Reshaping a nanobody against Ribonuclease P protein component 1

Our target is Ribonuclease P protein component 1, from Archaea; the sequence may be one domain of it: MTWVNIIGKEARIIESSNPNMVGIQGRIIDETKKTLIIMGRKKLVIPKDTVNLMIDGRIFYGRELLGRPVERISRGDRR
We start from this nanobody, with both chains numbered straight along the sequence shown: DVQLVESGGGLVQPGGSLRLSCAASESIASIPVLAWYRQGPGEQRELVAVIFDSGSKAYADSVKGRFTISRDNAKNMVYLLMSNLRPEDTAVYYCNRPLRSPWGQGTQVTVSS

This is the structural model for those sequences.
């Protein structure tokens, strides 16, 4: 989906390669090509390809968020 | 470990509705994430709907607006209400905790005109 719709949004981790991350909640404050920066209780730097997460009631596979925001194309409307 | 048993599948016509049930062998109150998955013929299992212990819900884009996940902690049940069903919703549906095994037998949903 468009990256402009994820910065500033609340996210919650559904699945992670690190089981301790499952259920962790925070606001997405930034992203890089390969990572999400999430502010919960503390700042977390999360590799995109290690998680699936909820953002605004939608399921996102982290590997589908790889790349810079302007380079991403989301199939299906996520309005 | 917690066992989850799916039921409620069946054959429906396009546009129809079904409610799937998932019965847990133990309390689900402390489980932070519960989910429904599905696997269509020749496809990989995909995440369909998620419910958190807070009551927050998330859906795959393909089902948002048509499916509703819910949980009843008192009855140790998770539900998936499916409305306006389409042939592409045909799959075996599974209830599980993300990244947990084993998978149950699932419940078959077939949408055919």
């Amino acid at each position: 989906m468009t990256w402009v719709n994820i910065i500033g949004k609340e996210a919650r981790i559904i699945e992670s390669s690190n089981p301790n991350m499952v259920g962790i909640q925070g606001r997405i404050i930034d992203e890089t090509k390969k990572t999400l920066i999430i502010m919960g209780r503390k700042k977390l730097v999360i590799p995109k390809d290690t998680v699936n997460l909820m953002i605004d009631g939608r399921i996102f596979y982290g590997r589908e968020l790889l790349g810079r925001p302007v380079e991403r194309i989301s199939r299906g409307d996520r309005r | 470990d917690v066992q989850l048993v799916e039921s409620g599948g069946g054959l429906v016509q396009p546009g129809g509705s079904l409610r799937l049930s998932c019965a847990a062998s133990e309390s689900i109150a402390s489980i932070p994430v519960l989910a429904w998955y599905r696997q269509g013929p020749g496809e990989q299992r995909e995440l369909v709907a998620v419910i958190f212990d807070s009551g927050s819900k998330a859906y795959a884009d393909s089902v948002k607006g048509r499916f509703t996940i819910s949980r009843d902690n008192a009855k140790n049940m998770v539900y998936l209400l499916m409305s306006n069903l389409r042939p592409e919703d045909t799959a075996v549906y599974y209830c599980n905790r993300p990244l947990r095994s084993p998978w149950g037998q699932g419940t078959q949903v077939t949408v055919s005109s």
Every structure and every change in binding I describe is a computed prediction, not a measurement.

1. Round 1 makes the edit V33I, in CDR1 of the binder. The binder with V33I is predicted to outbind the starting design. We can't say what Val33 was doing, because the starting design has no reliably placed pose to compare with. In the new model, Ile33 makes light contact with the target's Ile13, Ile14, Val22 and Gly23. Isoleucine is slightly larger than valine and just as greasy, so a plausible reason is a better fit to this largely nonpolar patch. V33I is carried forward, and this binder becomes the current lead.

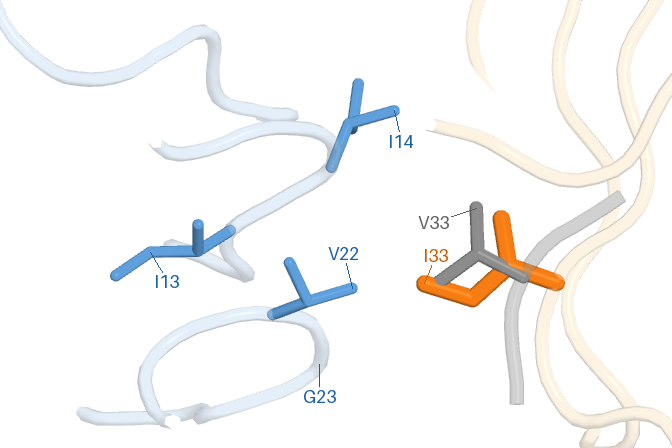
Close-up of V33I, with the old side chain in gray, the new one in orange and the target's Ile13, Ile14, Val22 and Gly23 in blue. Here and below, any dashes link polar atoms that lie close in one sampled model; the text counts only contacts that most of the models share.

2. Round 2 moves to CDR3 with the edit L99N. It seems, in the prediction, that the L99N variant binds the target more strongly than the current lead. Before the edit, Leu99 lies against the target's Glu15 and Ser16. Afterwards, the side chain of Asn99 hydrogen-bonds to the backbone of Ser16. Leucine has no polar group to offer there and asparagine does, which probably accounts for the gain. L99N stays, alongside V33I.

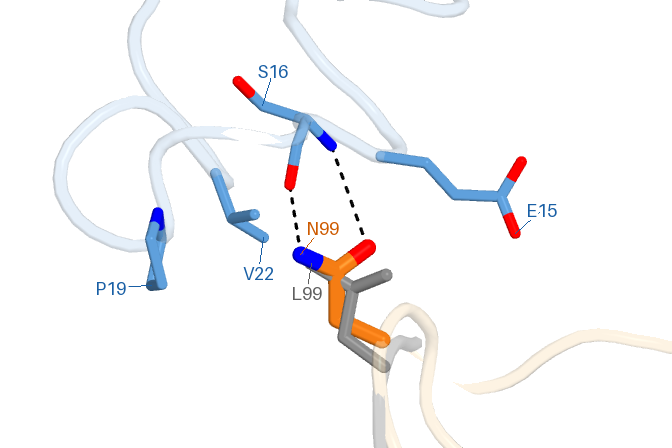
Close-up of L99N, with the target's Glu15, Ser16, Pro19 and Val22.

3. Round 3 goes to CDR2 with the edit D53Y. With D53Y, the overall complex is predicted to be far more loosely bound. In the current lead, Asp53 has only slight contact with the target's Arg12. With Tyr53, the model no longer settles on a dependable pose, so there are no new contacts to read. Tyrosine is much bulkier than aspartate and lacks its negative charge; either change could be to blame, and the contacts can't tell us which. The edit is dropped and the lead stands.

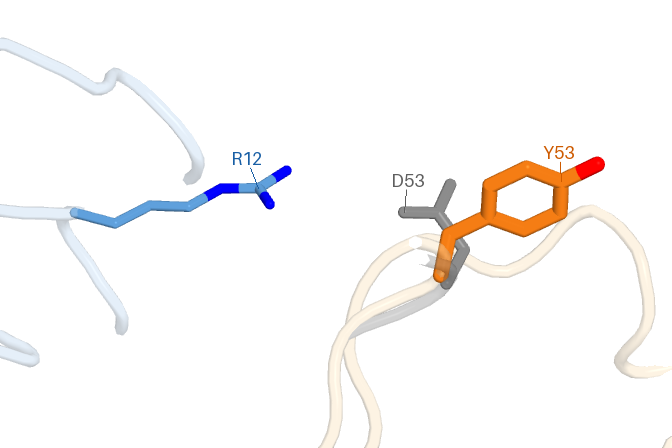
Close-up of D53Y laid onto the earlier design's pose, with the target's Arg12.

4. Round 4 makes two edits in CDR2, F52W + A58K. Variant F52W + A58K behaves, in the prediction, as a badly compromised binder. In the lead, Phe52 sits against the target's Arg12 and Met54, while Ala58 rests on Met54 and Gly57. With both edits in place, neither residue has a trustworthy position. One suspicion is the lysine, which puts a long, charged side chain where a small nonpolar one had been. But the edits came together, so this round can't assign the blame. Neither is kept.

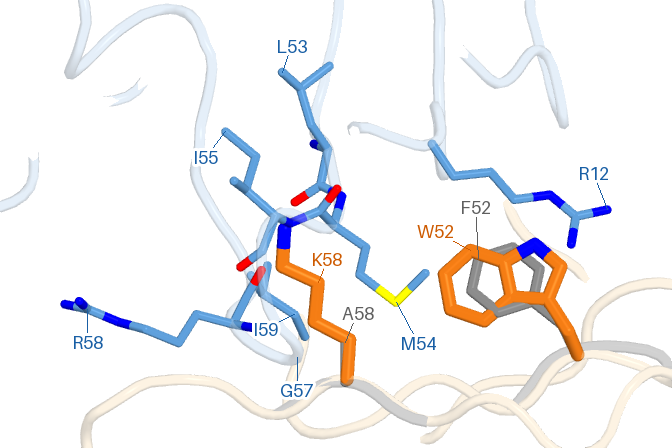
Close-up of F52W + A58K laid onto the earlier design's pose, with target residues including Arg12, Met54, Gly57 and Arg58.

5. Round 5 returns to position 52 alone, with the edit F52E. If F52E is made, binding to the target is likely to be better, according to the prediction. Phe52 had been packing against the target's Arg12 and Met54. Glu52 still touches both and adds a salt bridge with Arg12. The likely reason is simple charge pairing: a negative side chain now faces a positive one. F52E joins V33I and L99N in the current lead.

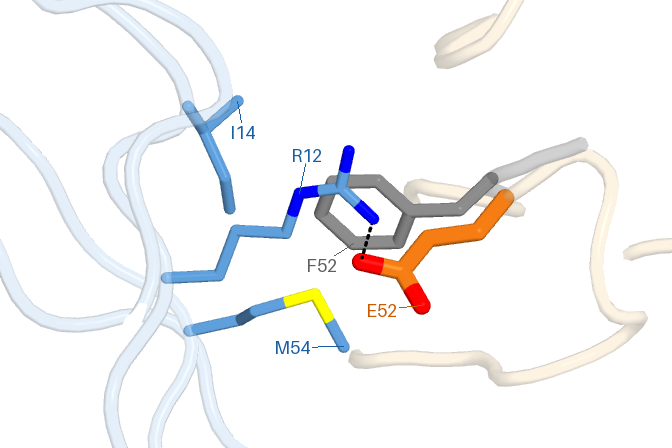
Close-up of F52E, with the target's Arg12, Ile14 and Met54.

6. Round 6 makes the edits E52F + S54D, both in CDR2. The first puts the original phenylalanine back. The binder with E52F + S54D is predicted to outbind the current lead. Glu52 had supplied the salt bridge to the target's Arg12; Phe52 gives that up but still packs on Arg12 and Met54. Ser54 had no steady contact with the target, and Asp54 now forms the salt bridge with Arg12. The binder's Ser56 also gains a hydrogen bond to Arg12. It may be that moving the charge to position 54 leaves position 52 free for an aromatic ring, though the two edits weren't tested apart. Both go forward, so the lead now has Phe52 and Asp54.

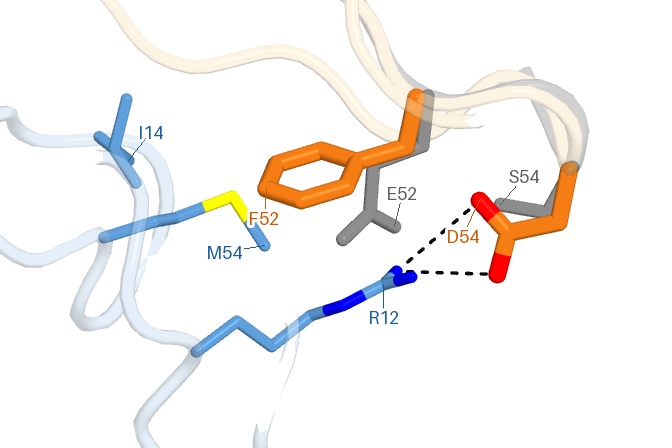
Close-up of E52F + S54D, with the target's Arg12, Ile14 and Met54.

7. Round 7 combines three edits, F52E + A58V in CDR2 and P98H in CDR3. It seems, in the prediction, that the F52E + A58V + P98H variant binds the target far less strongly than the current lead. Before the edits, Phe52 packs on the target's Arg12 and Met54, Ala58 on Met54, Gly57 and Arg58, and Pro98 on Ile14. Afterwards, none of the three positions can be placed with confidence. One possible factor is P98H, which sets a more polar side chain against a nonpolar isoleucine. Still, three changes at once leave the cause open. All three are dropped.

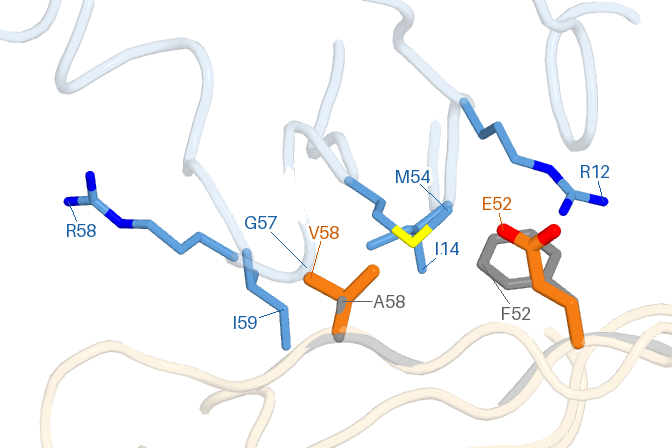
Close-up of F52E + A58V from the triple variant, laid onto the earlier design's pose, with target residues including Arg12, Met54, Gly57 and Arg58.

8. Round 8 goes back to CDR1 with the edit I33L. With I33L, the overall complex is predicted to be about as tightly bound as before. Ile33 lightly touches the target's Ile13, Ile14, Val22 and Gly23. Leu33 concentrates on Ile14 and Val22, packing more firmly there, and the binder's Leu47 picks up contact with Glu15. Leucine and isoleucine are the same size and equally nonpolar, which probably explains why the swap changes so little. The lead keeps Ile33.

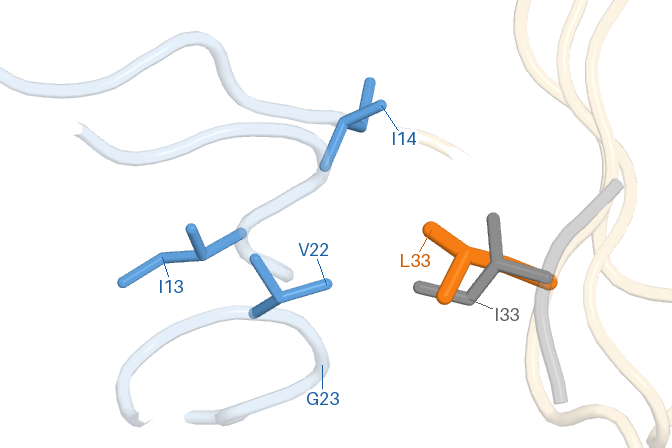
Close-up of I33L, with the target's Ile13, Ile14, Val22 and Gly23.

9. Round 9 pairs Y59H in CDR2 with N99P in CDR3. Variant Y59H + N99P is predicted to behave as a compromised binder. Tyr59 had been joined to the target's Gly57 and Ile59 by backbone-to-backbone hydrogen bonds; His59 keeps only a light touch on Ile59. Asn99 had bonded to the backbone of Ser16 and packed on Val22; Pro99 packs on Pro19 and Val22 instead. There are a few new contacts nearby, including Ile33 on Ile14 and Pro98 on Glu15. The lost hydrogen bonds are a reasonable explanation, but we can't divide the damage between the two edits. The lead is unchanged.

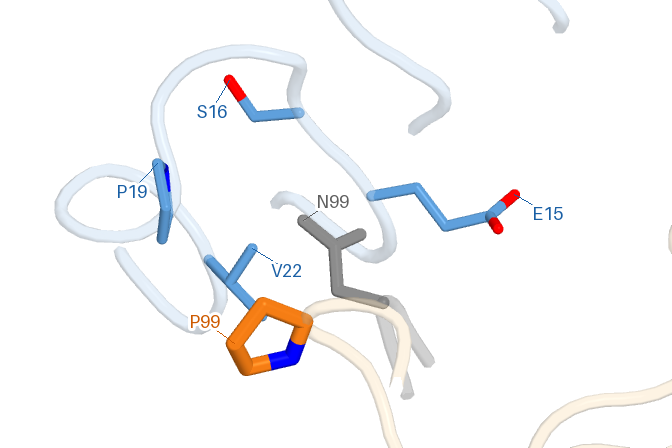
Close-up of N99P from the double variant, with the target's Glu15, Ser16, Pro19 and Val22.

10. Round 10 makes three edits: P32L in CDR1, and F52W + S56A in CDR2. If P32L + F52W + S56A is made, binding to the target is likely to be better, the prediction says. Pro32 had no steady contact, and Leu32 just reaches the target's Gly23. Phe52 had packed on Arg12 and Met54; Trp52 covers those two and also Ile13 and Gly23. Ser56 loses its hydrogen bond to Arg12, leaving Ala56 with slight contact to Arg12 and Met54. The binder's Leu47 now packs on Glu15 as well. The larger aromatic surface of tryptophan may outweigh the lost hydrogen bond, but no variant separates the three edits. All three are carried forward.

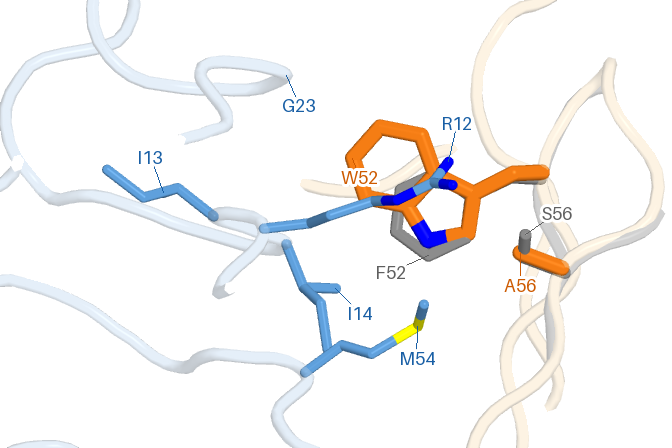
Close-up of F52W + S56A from the triple variant, with the target's Arg12, Ile13, Ile14, Gly23 and Met54.

11. Round 11 makes the edits K57T in CDR2 and R100H in CDR3. The binder with K57T + R100H is predicted to match the current lead. Lys57 only grazes the target's Met54 and Gly57, and Thr57 does the same. Neither Arg100 nor His100 holds a steady contact. Pro98 gains some packing on Glu15, with no clear benefit. Both edited side chains sit at the margin of the interface, which probably explains the flat result. The lead stays as it was.

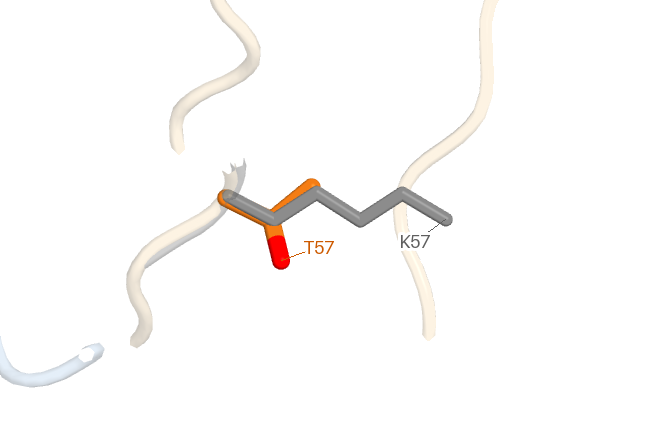
Close-up of K57T from the double variant; no target residue is close enough to be drawn.

12. Round 12 makes two neighboring edits in CDR3, P98L + N99I. It seems, in the prediction, that the P98L + N99I variant binds the target far less strongly than the current lead. Pro98 packs on the target's Ile14; Leu98 keeps that contact and adds Glu15. Asn99 hydrogen-bonds to the backbone of Ser16 and packs on Val22, whereas Ile99 keeps only the Val22 packing. The binder's Leu47 also loses its contact with Glu15. Isoleucine can't replace asparagine's polar side chain, so the missing hydrogen bond is a fair suspect, although the change at position 98 may contribute. Neither edit is kept.

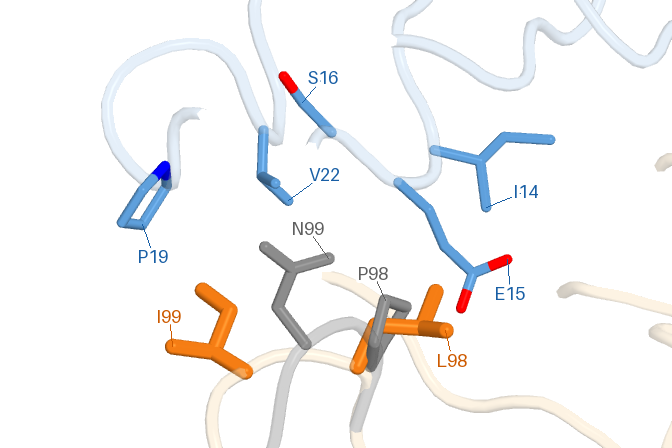
Close-up of P98L + N99I, with the target's Ile14, Glu15, Ser16, Pro19 and Val22.

13. Round 13 tests position 99 by itself, with the edit N99L. With N99L, the overall complex is predicted to be more loosely bound. Asn99 had its hydrogen bond to the backbone of Ser16 and its packing on Val22. Leu99 packs on Pro19 and Val22, but the hydrogen bond is gone, and so is Leu47's contact with Glu15. Here a single edit is responsible: extra nonpolar contact apparently doesn't make up for losing the polar one. Asn99 remains in the lead.

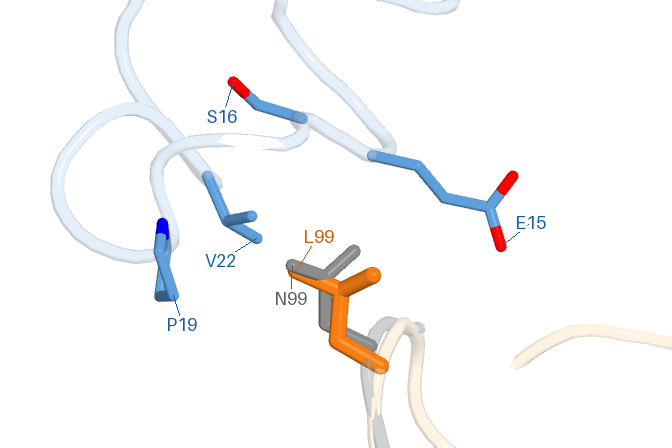
Close-up of N99L, with the target's Glu15, Ser16, Pro19 and Val22.

14. Round 14 makes three edits, D53S + K57T in CDR2 and R100H in CDR3. Variant D53S + K57T + R100H is predicted to behave as a binder equivalent to the current lead. Position 53 has no steady contact with the target as either aspartate or serine, and the same holds for position 100 as arginine or histidine. Position 57 still just brushes Met54 and Gly57. Pro98 again gains packing on Glu15. With so little contact at the edited positions, a neutral result is what we might expect. Nothing is carried forward.

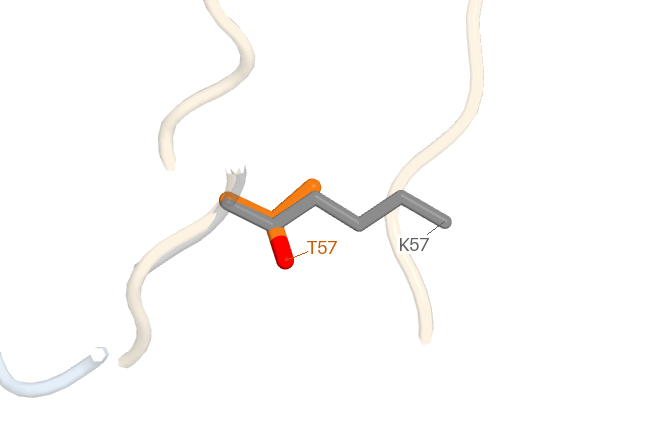
Close-up of K57T from the triple variant; no target residue is close enough to be drawn.

15. Round 15 makes the edits S30G in CDR1 and D53S + K57T in CDR2. If S30G + D53S + K57T is made, binding to the target is likely to be comparable, by the same kind of prediction. Ser30 and Asp53 have no steady target contact, and neither do Gly30 and Ser53. Thr57 keeps the faint touch on Met54 and Gly57 that Lys57 had. The edits seem to fall outside the part of the surface that matters most. The lead holds.

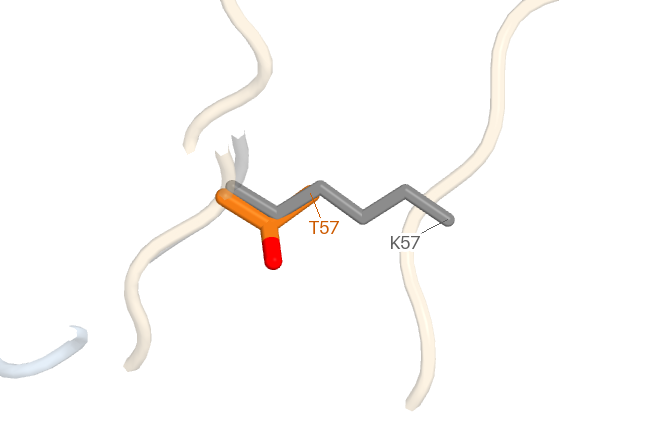
Close-up of K57T from the triple variant with S30G and D53S; no target residue is close enough to be drawn.

16. Round 16 makes the edits K57T in CDR2 and R100H + S101T in CDR3. The binder with K57T + R100H + S101T is predicted to perform on a par with the current lead. Position 57 keeps its marginal contact with Met54 and Gly57, while positions 100 and 101 have no steady contact before or after. Again, the likely reason is that these side chains do little at the interface. The lead is unchanged.

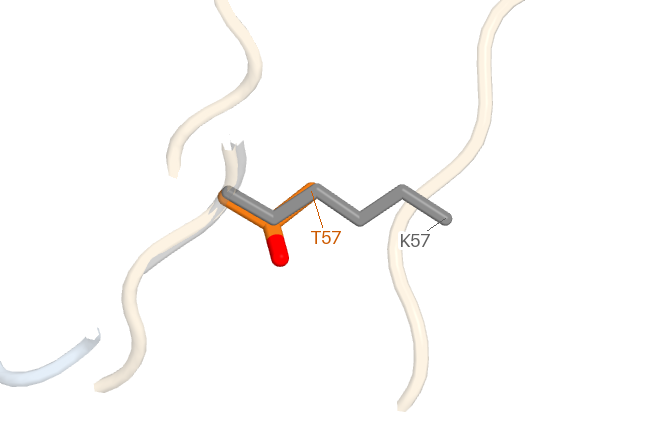
Close-up of K57T from the triple variant with R100H and S101T; no target residue is close enough to be drawn.

So the best design overall is the lead from round 10, carrying V33I, L99N, S54D, P32L, F52W and S56A. It is predicted to bind far better than the starting design, and its modelled interface is a confident one: DVQLVESGGGLVQPGGSLRLSCAASESIASILILAWYRQGPGEQRELVAVIWDDGAKAYADSVKGRFTISRDNAKNMVYLLMSNLRPEDTAVYYCNRPNRSPWGQGTQVTVSS

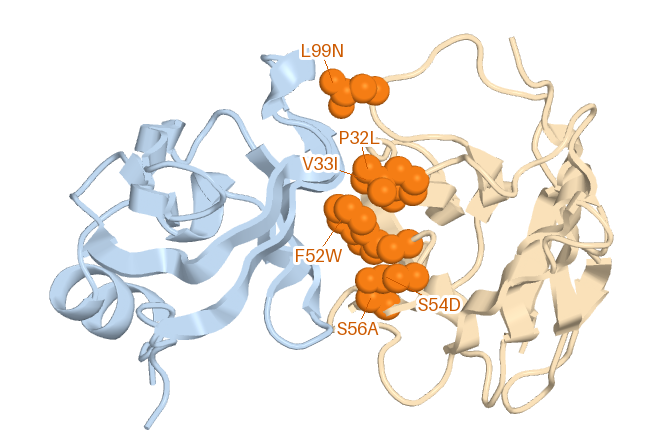
The whole final complex, with the target in pale blue, the binder in pale orange, and the side chains that differ from the start as orange spheres.

What does this target want from a binder? The predictions favor a mixed surface, nonpolar in the middle with a few well-placed polar and charged groups. The target offers a nonpolar patch around Ile13, Ile14 and Val22, with Met54 nearby, and two positive residues, Arg12 and Arg58.

In CDR2, position 54 suits an acid, where Asp54 pairs with Arg12. Position 52 suits a broad aromatic once that acid is present; glutamate there helped when position 54 was still serine. Tryptophan is in the best design, but it arrived with two other edits, so its own share is unknown. Position 58 has stayed a small alanine, packed against Met54, Gly57 and Arg58. Both attempts to enlarge it failed badly in the predictions, though always in company with other edits. Tyr59 adds backbone hydrogen bonds to Gly57 and Ile59, and is best left alone until histidine there is tested by itself.

In CDR3, position 99 has the clearest lesson: it wants asparagine, whose side chain bonds to the backbone of Ser16. Leucine alone was predicted to be worse, and proline and isoleucine also lost that bond in weaker combinations. Proline at 98 packs on Ile14 and is a sensible one to keep, although its replacements were never tested alone. In CDR1, position 33 accepts either isoleucine or leucine.

The framework contributes too, through residues that no round changed. Tyr37 hydrogen-bonds to Glu15, Leu47 packs on Ile14, Glu15 and Ile59, and Asp61 forms a salt bridge with Arg58.

As for what to avoid, the predictions warn against tyrosine at position 53, though serine is tolerated there, and against giving up the polar side chain at 99. Positions 30, 57, 100 and 101 look permissive for the changes tried, so they are unlikely places to find much more binding.